# Shaping a minibinder against a ribosomal protein acetyltransferase

The target is a ribosomal-protein-alanine N-acetyltransferase from Mucilaginibacter. Its binding site spans helices, strands and loops, mixing aromatic and aliphatic surfaces with charged side chains.

Target sequence: MHILNTDRLGLRGLLESDAPQILALRSNAEVNKHLDRAANTTVDEALSFIKKIEAIVGNNEGFYWAITLKDQDDLIGTICYWNLNAANKSAEIGYELHPDYQGQGFMQEAISAVLAFGFNDQHFELITACPKQGNESSVKLLKKTGFSLTGDFTDTETGSTYLDFRMNKADYLKGLS

The starting minibinder, 64 residues long: GKRPLSEAEQRELYSNLGRIAERSREAAREYWEALRERFDLPPLTPERLREALEYQRELREEFQ

Predicted complex (target, then binder):
Amino acid sequence: MHILNTDRLGLRGLLESDAPQILALRSNAEVNKHLDRAANTTVDEALSFIKKIEAIVGNNEGFYWAITLKDQDDLIGTICYWNLNAANKSAEIGYELHPDYQGQGFMQEAISAVLAFGFNDQHFELITACPKQGNESSVKLLKKTGFSLTGDFTDTETGSTYLDFRMNKADYLKGLS
Amino acid sequence: GKRPLSEAEQRELYSNLGRIAERSREAAREYWEALRERFDLPPLTPERLREALEYQRELREEFQ
């Protein structure tokens, strides 16, 4: 379990008691607009998701945080590392935030903490992010955070095109100065 | 000799195969053939490639 803190945010592991907030997030049409997933419709689906994430994290196959406002319990978003590759020390970042909390710099703040964890604590050499093409808010956020666009790929089953954003450790360290 | 892979090692290789195949099926084949030079692995079939891509898609749904 890895707890991170920022000026305004707490980042903690998921709890089964997060199921209502997970449902609110994963049932939201605006949140799902640029994601390839079926919306959750019940608390039981959200609970099933939480248990699945706990198993993946327990197998050392990812890192997953609930985002909360400091000293509050309610989950307002999530941020994670997945697609871990030990051979090249890389991971992919994923994130989402409830619309009521967007536009306030919260996700940029969360990403900054998670990047420090990835590069400094986990010794990653490369962090990637793959937003769907057309997700302009995520693209702007990634560029602002210091990721570089290096390519794209298209899922031939869905027709969705994803952008390949990358940050290596040298780029991260340079951005700190 | 080539050593057998643990269940955890197999999951990692399968995950990597899916991630690479998202971008290029040819690169995925090259990746698998290079692994077969180091590990006791079967040839890559169209079915296994499809399974790796489907698993990658399932993970993306959970983590994106």
């Amino acid at each position: 379990m890895h707890i991170l803190n920022t000026d305004r945010l707490g980042l903690r592991g998921l709890l089964e008691s997060d199921a209502p907030q997970i449902l609110a997030l994963r049932s939201n049409a605006e949140v799902n607009k640029h994601l390839d997933r079926a919306a959750n419709t019940t608390v039981d689906e959200a609970l099933s998701f939480i248990k699945k994430i706990e198993a993946i994290v327990g197998n050392n196959e990812g890192f997953y945080w609930a985002i909360t406002l400091k000293d509050q319990d309610d989950l307002i978003g999530t941020i994670c590392y997945w697609n871990l590759n030990a051979a090249n020390k890389s991971a992919e970042i994923g994130y989402e935030l409830h619309p009521d909390y967007q536009g306030q710099g919260f996700m940029q703040e969360a990403i900054s903490a998670v990047l420090a964890f990835g590069f400094n604590d986990q010794h990653f050499e490369l962090i990637t992010a793959c937003p769907k093409q057309g997700n302009e808010s995520s693209v702007k956020l990634l560029k602002k955070t210091g990721f570089s666009l290096t390519g794209d790929f298209t899922d031939t089953e869905t027709g969705s095109t994803y952008l390949d954003f990358r940050m290596n450790k040298a780029d991260y360290l340079k951005g700190l100065s | 000799g080539k050593r057998p892979l643990s269940e955890a090692e197999q999951r990692e290789l399968y995950s990597n195969l899916g991630r690479i195949a998202e971008r290029s099926r040819e690169a995925a084949r090259e990746y698998w053939e290079a692994l077969r030079e180091r590990f006791d692995l079967p040839p890559l079939t169209p079915e296994r490639l499809r399974e790796a891509l489907e698993y990658q898609r399932e993970l993306r749904e959970e983590f994106q």

The binder meets the target through helix 1, helix 3 and its C-terminal residue. Each trial makes a pair of swaps in the current lead, the best design up to that point. All structures and changes in binding described here are predicted, not measured.

## The two contact helices

What happens when helix 3 takes p.Arg60Leu and p.Phe63Trp? The pair is predicted to be severely damaging. In the starting design, Arg60 lies against the target's Trp82 and Tyr162 and pairs with its Glu92, while Phe63 nestles among target Ile53, Ile56, Tyr64, Cys80 and Trp82. The variant cannot be placed reliably, so its contacts are unknown. The lost charge, an oversized ring or both may be responsible.

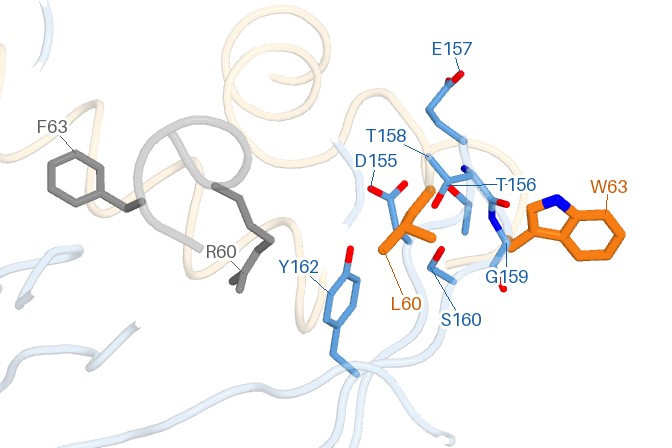
The p.Arg60Leu and p.Phe63Trp variant is overlaid on the earlier pose near target Asp155, Glu157 and Tyr162, with old side chains gray, new ones orange and target residues blue. Throughout, dashed lines are the polar contacts of just the one model drawn; the discussion ignores those that don't recur across predictions.

How does helix 1 respond to p.Arg19Asn and p.Glu22Val? Predicted affinity increases, and this becomes the current lead. Asn19 keeps arginine's contact with target Asn83 and adds a hydrogen bond to it. Val22 rests on target Phe153 as glutamate did, and a nonpolar side chain plausibly suits that ring better. Binder Glu12 also gains packing against target Asn85 and Ala86. Either swap could supply the benefit.

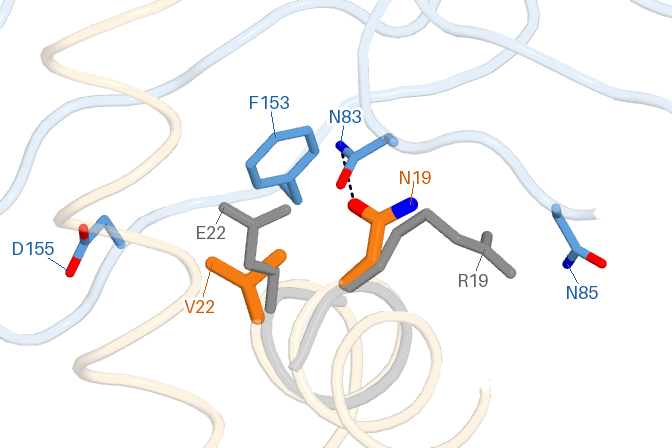
Swaps p.Arg19Asn and p.Glu22Val appear with target Asn83, Asn85, Phe153 and Asp155.

What do two methionines, p.Leu59Met and p.Phe63Met, do in helix 3? They are favored by the calculation and carried forward. Leu59 touched only Trp82 on the target, whereas Met59 also reaches its Ile56. Met63 gives up that isoleucine but retains target Ile53, Tyr64, Cys80 and Trp82. Two flexible side chains may share this hydrophobic surface more comfortably.

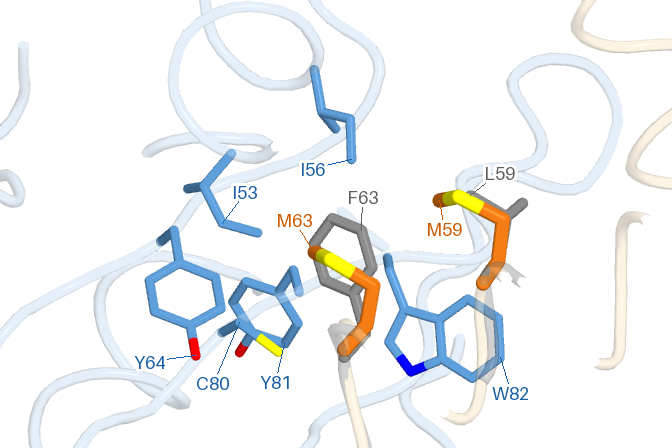
Swaps p.Leu59Met and p.Phe63Met appear with target Ile53, Ile56, Tyr64, Cys80 and Trp82.

## The edges of the interface

Do p.Arg25Lys in helix 2 and p.Arg50Gln in helix 3 matter? They are predicted to be harmless but bring no gain, so the current lead stays. Arg25 grazes target Thr156, and lysine has no lasting contact. Gln50 brushes target Glu157, where arginine had no stable partner. Both positions seem too peripheral to contribute much.

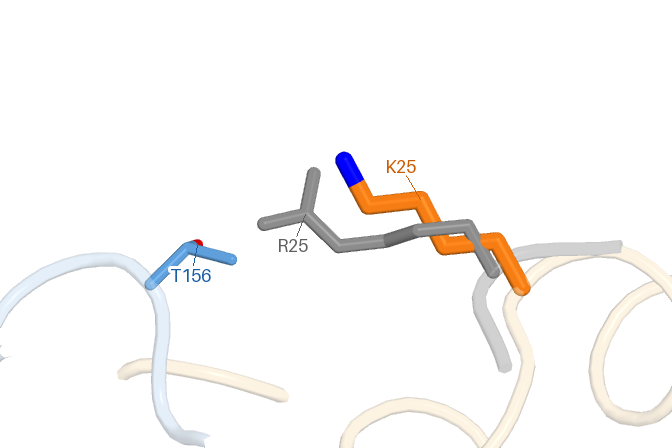
The p.Arg25Lys swap is shown with target Thr156.

What about p.Leu53Met and p.Glu62Asp, both in helix 3? Predicted affinity is essentially unchanged, and neither is kept. Binder position 53 has no persistent target contact with either side chain. Asp62 preserves glutamate's salt bridges to target Arg26 and Lys52 and its contact with Phe49, suggesting that the shorter acid can do the same job.

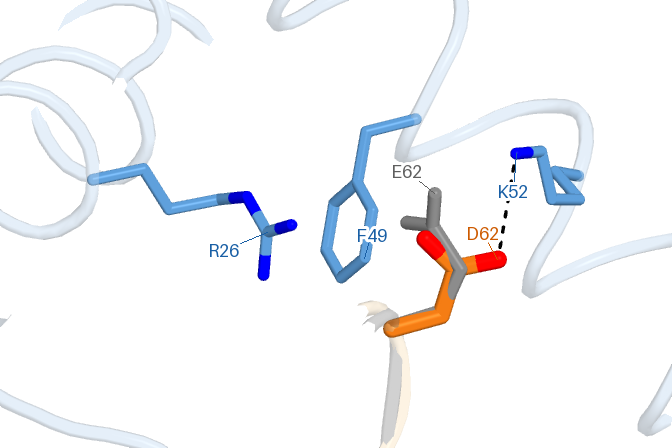
The p.Glu62Asp swap is shown with target Arg26, Phe49 and Lys52.

## The target's Trp82 and its polar surroundings

How do p.Ser15Leu in helix 1 and p.Gln56Phe in helix 3 fare? Together they are predicted to be advantageous, and both enter the current lead. Ser15 only skimmed target Asn83, but Leu15 leans on target Trp82. Phe56 keeps glutamine's contact with that tryptophan while losing its hydrogen bond to Asn83. Covering the indole ring with nonpolar groups from both helices probably outweighs this loss. Binder Arg60 also switches its salt bridge from target Glu92 to Asp155.

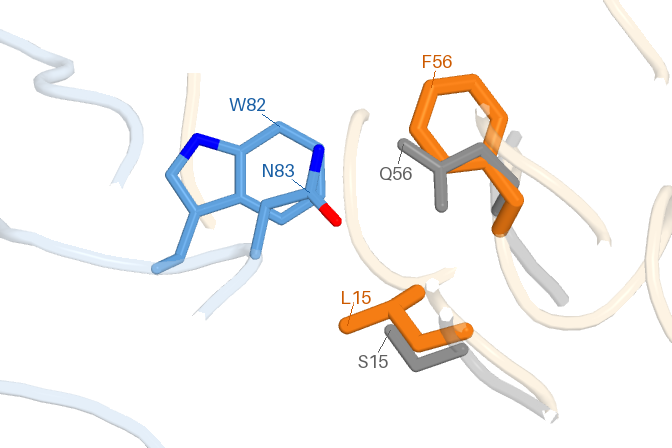
Swaps p.Ser15Leu and p.Gln56Phe appear with target Trp82 and Asn83.

In this new setting, what comes of combining p.Arg50Gln with p.Glu62Asp? The calculation has no real preference, and the current lead stands. Position 50 makes no sustained contact before or after. Asp62 holds on to target Phe49 and Lys52 but lacks the salt bridge to Arg26, which therefore appears dispensable here.

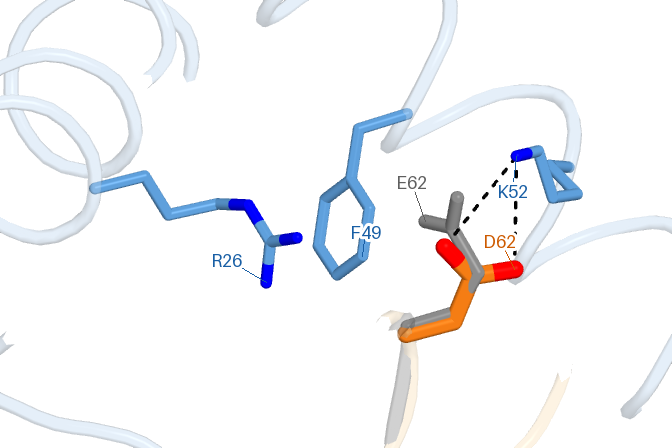
Target Arg26, Phe49 and Lys52 are drawn around p.Glu62Asp.

What if helix 1 takes p.Asn19Asp while helix 3 takes p.Phe56Tyr? The swaps are predicted to be tolerated, without displacing the current lead. Tyr56 sits against target Trp82 as phenylalanine does. Asp19 adds a hydrogen bond to the existing contact with target Asn83, but brings its negative charge near target Glu92. These effects may cancel.

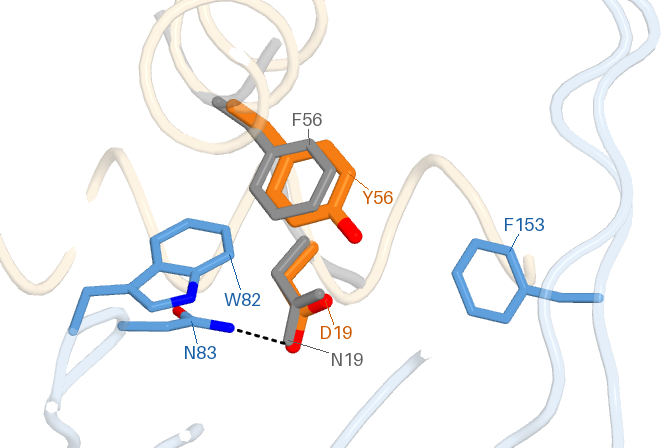
Swaps p.Asn19Asp and p.Phe56Tyr appear with target Trp82, Asn83 and Phe153.

Does a longer amide, p.Asn16Gln, change anything alongside p.Glu62Asp? Predicted binding stays level, so neither is adopted. Gln16 retains asparagine's contact with target Asn85 and adds hydrogen bonds to Asn83 and the Leu84 backbone. However, binder Leu15 loses target Trp82 and binder Asn19 loses target Asn83, perhaps offsetting the new bonds. Asp62 again pairs with target Lys52 but not Arg26.

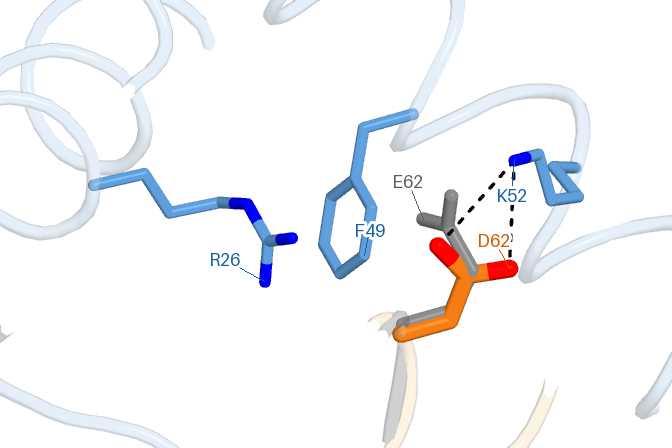
The p.Glu62Asp swap is drawn beside target Arg26, Phe49 and Lys52.

And a proline in a binder loop, p.Asp40Pro, together with p.Glu62Asp? This trial is predicted to be neutral, leaving the current lead in place. Neither residue at position 40 engages the target steadily, and Asp62 keeps the salt bridges to target Arg26 and Lys52. Across these pairings, the length of the acid seems to matter little.

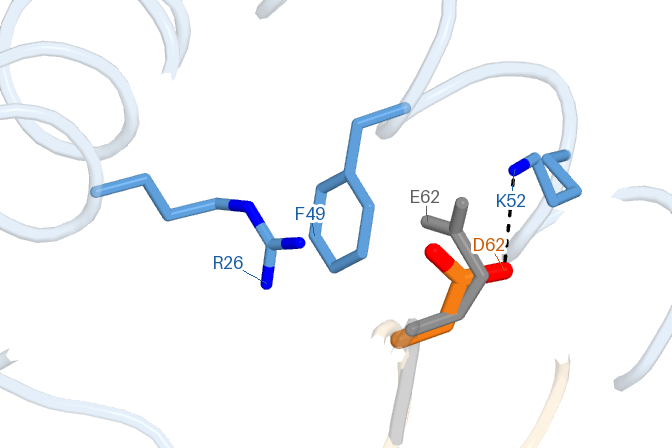
Target Arg26, Phe49 and Lys52 accompany p.Glu62Asp.

## The binder's C-terminal end

What follows from p.Phe56Asp in helix 3 and p.Gln64Phe at the terminus? The pair is strongly disfavored by the calculation and is dropped. In the current lead, Phe56 covers target Trp82, while Gln64 touches target Leu35 and Asp36 and hydrogen bonds to the latter's backbone. No dependable bound arrangement emerges for the variant. Aspartate is likely a poor partner for the indole, and a phenyl ring cannot replace an amide's hydrogen bond.

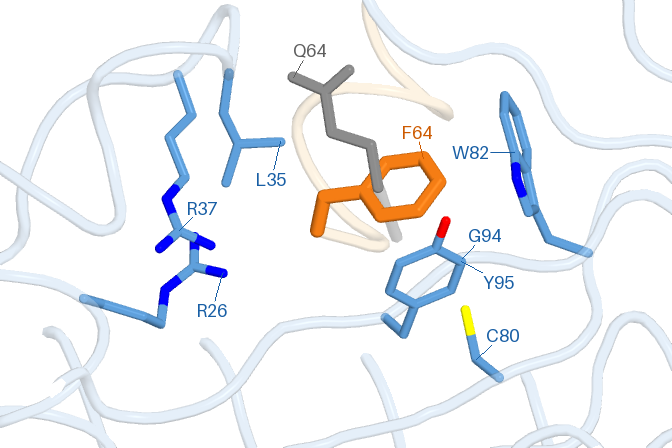
The p.Gln64Phe swap is shown with target Arg26, Leu35, Arg37 and Trp82.

How does helix 3 take two positive charges, p.Met59Lys and p.Met63Arg? Predicted affinity decreases sharply, so the methionines stay. Lys59 still touches target Trp82 but loses Ile56. Arg63 retains target Cys80 and Trp82 but loses Ile53, Ile56 and Tyr64, all within methionine's reach in the current lead. This hydrophobic patch probably offers little compensation for stripping water from charged groups.

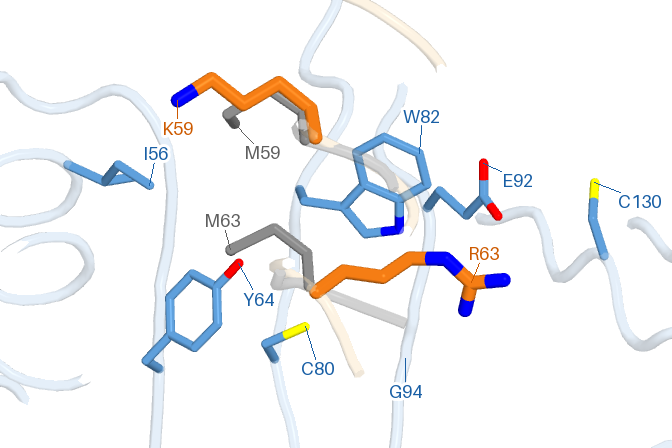
Swaps p.Met59Lys and p.Met63Arg appear with target Ile56, Tyr64, Cys80 and Trp82.

What is the effect of p.Arg23Glu in helix 1 with p.Gln64Arg at the terminus? It is predicted to be harmful, and the current lead remains. Glu23 stays on target Phe153 but forfeits arginine's salt bridge to Asp164. Arg64 leaves target Leu35 and Asp36 for Trp82, Cys130, Tyr162 and a salt bridge with Glu92. Binder Leu15, Asn16 and Asn19 all lose packing, so the new terminal contacts apparently fail to repay the losses.

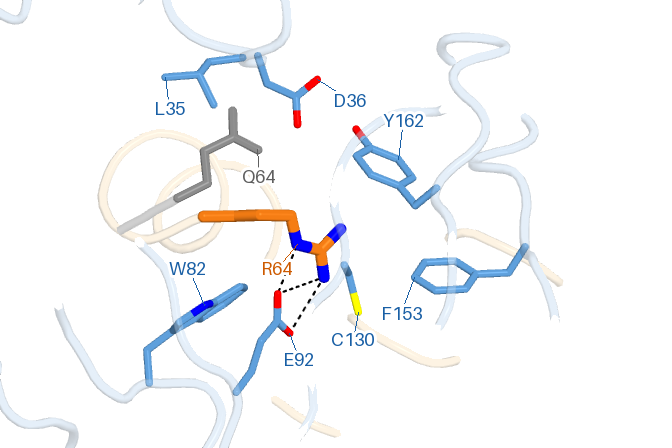
The p.Gln64Arg swap is shown with target Leu35, Asp36, Trp82, Glu92 and Tyr162.

## The charged faces of helices 1 and 3

Where do p.Arg11Met and p.Phe56Arg leave the design? They are predicted to be very damaging and are not retained. Met11 loses arginine's salt bridge to target Glu61 and finds no stable replacement. Arg56 leaves target Trp82 and merely grazes Phe153 and Asp155. Binder Leu15 also comes off the tryptophan, so the cost may combine a missing ion pair with an uncovered ring.

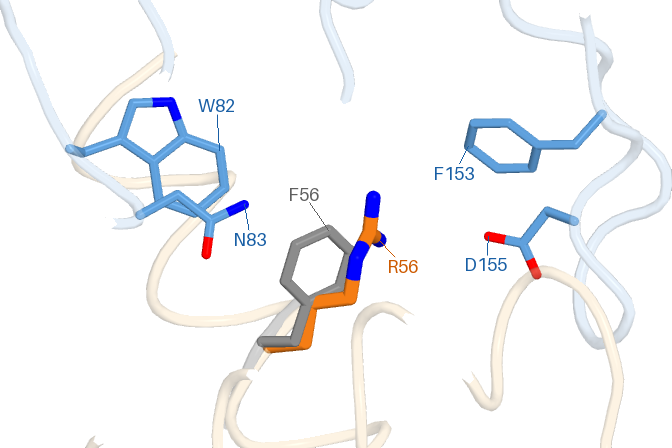
The p.Phe56Arg swap is shown with target Trp82, Asn83, Phe153 and Asp155.

How do p.Asn16Thr and p.Arg23Val sit in helix 1? Predicted affinity decreases steeply, and both are set aside. Thr16 keeps only a trace of asparagine's contact with target Asn85. Val23 touches target Phe153 but cannot pair with Asp164, and binder Leu15, Asn19 and Val22 each lose a packing partner. Both new side chains branch close to the backbone, which might also destabilize the helix.

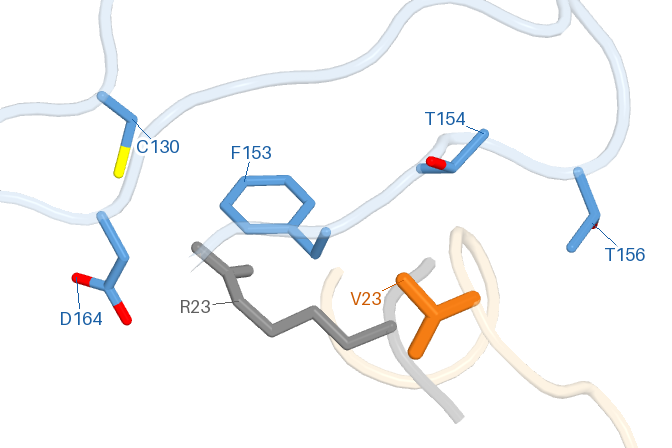
The p.Arg23Val swap is shown with target Phe153, Thr156 and Asp164.

What do p.Phe56Leu and p.Arg60Glu bring to helix 3? The calculation heavily disfavors them, and the current lead is unchanged. Both positions still touch target Trp82, but Glu60 loses arginine's contact with target Tyr162 and its salt bridge to Asp155. An acid plausibly fits badly in this acidic neighborhood, although removing the ring at position 56 may contribute too.

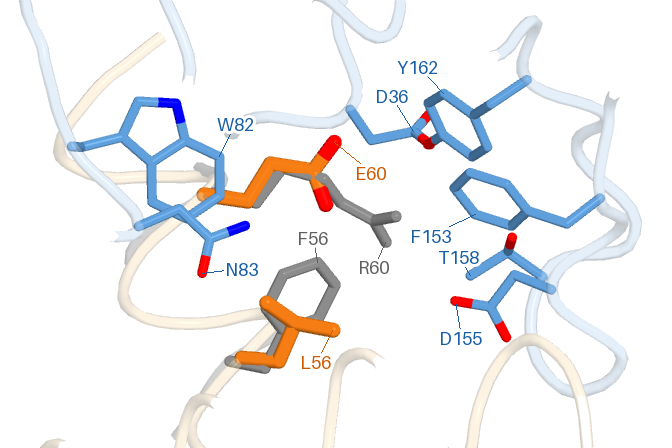
Swaps p.Phe56Leu and p.Arg60Glu appear with target Trp82, Asp155 and Tyr162.

What results from p.Glu12Asp in helix 1 and p.Arg57Met in helix 3? The pair is predicted to be highly harmful and is not kept. Glu12 lies along target Leu84 and Asn85 and hydrogen bonds to the Ala86 backbone, whereas Asp12 scarcely reaches that alanine. Met57 keeps arginine's contact with target Glu157 but loses the salt bridge to Asp155. Shorter reach, lost charge or both could explain the result.

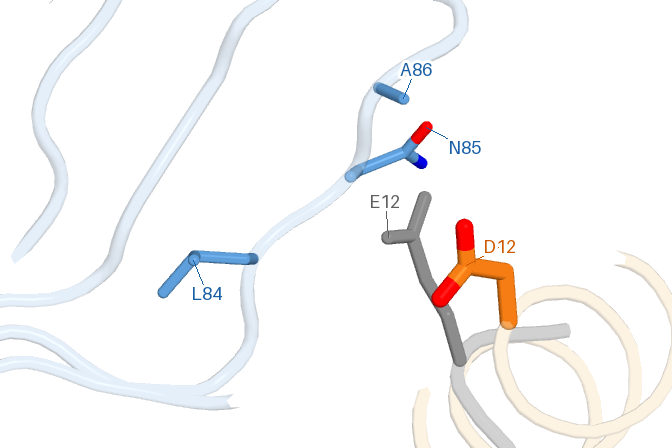
The p.Glu12Asp swap is shown with target Leu84, Asn85 and Ala86.

## The interface as a whole

The best design carries p.Ser15Leu, p.Arg19Asn, p.Glu22Val, p.Gln56Phe, p.Leu59Met and p.Phe63Met, and the calculation favors it greatly over the start.

Its sequence: GKRPLSEAEQRELYLNLGNIAVRSREAAREYWEALRERFDLPPLTPERLREALEYFREMREEMQ

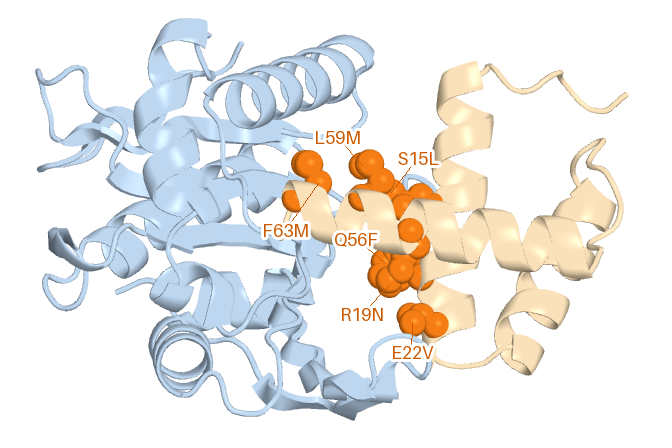
The final complex shows the target in pale blue and the binder in pale orange, with side chains that differ from the start as orange spheres.

Because swaps come in pairs, preferences at single positions are inferences. The predictions favor a nonpolar cluster around target Trp82: binder Leu15, phenylalanine or tyrosine at 56, and methionines at 59 and 63 that extend toward the target's Ile53, Ile56 and Tyr64. They also favor binder Val22 against target Phe153, and a short polar residue at 19 beside target Asn83.

Around this cluster, the favored binder keeps Arg11 for target Glu61, Arg23 for target Asp164, and Arg57 and Arg60 for target Asp155. It reaches the target's loops with the full length of Glu12, an amide at 16 and Gln64, while either acid serves at 62. The predictions argue against putting charges at 56, 59 or 63, removing those arginines, or shortening Glu12, and they suggest caution with tryptophan at 63 and larger residues at 64.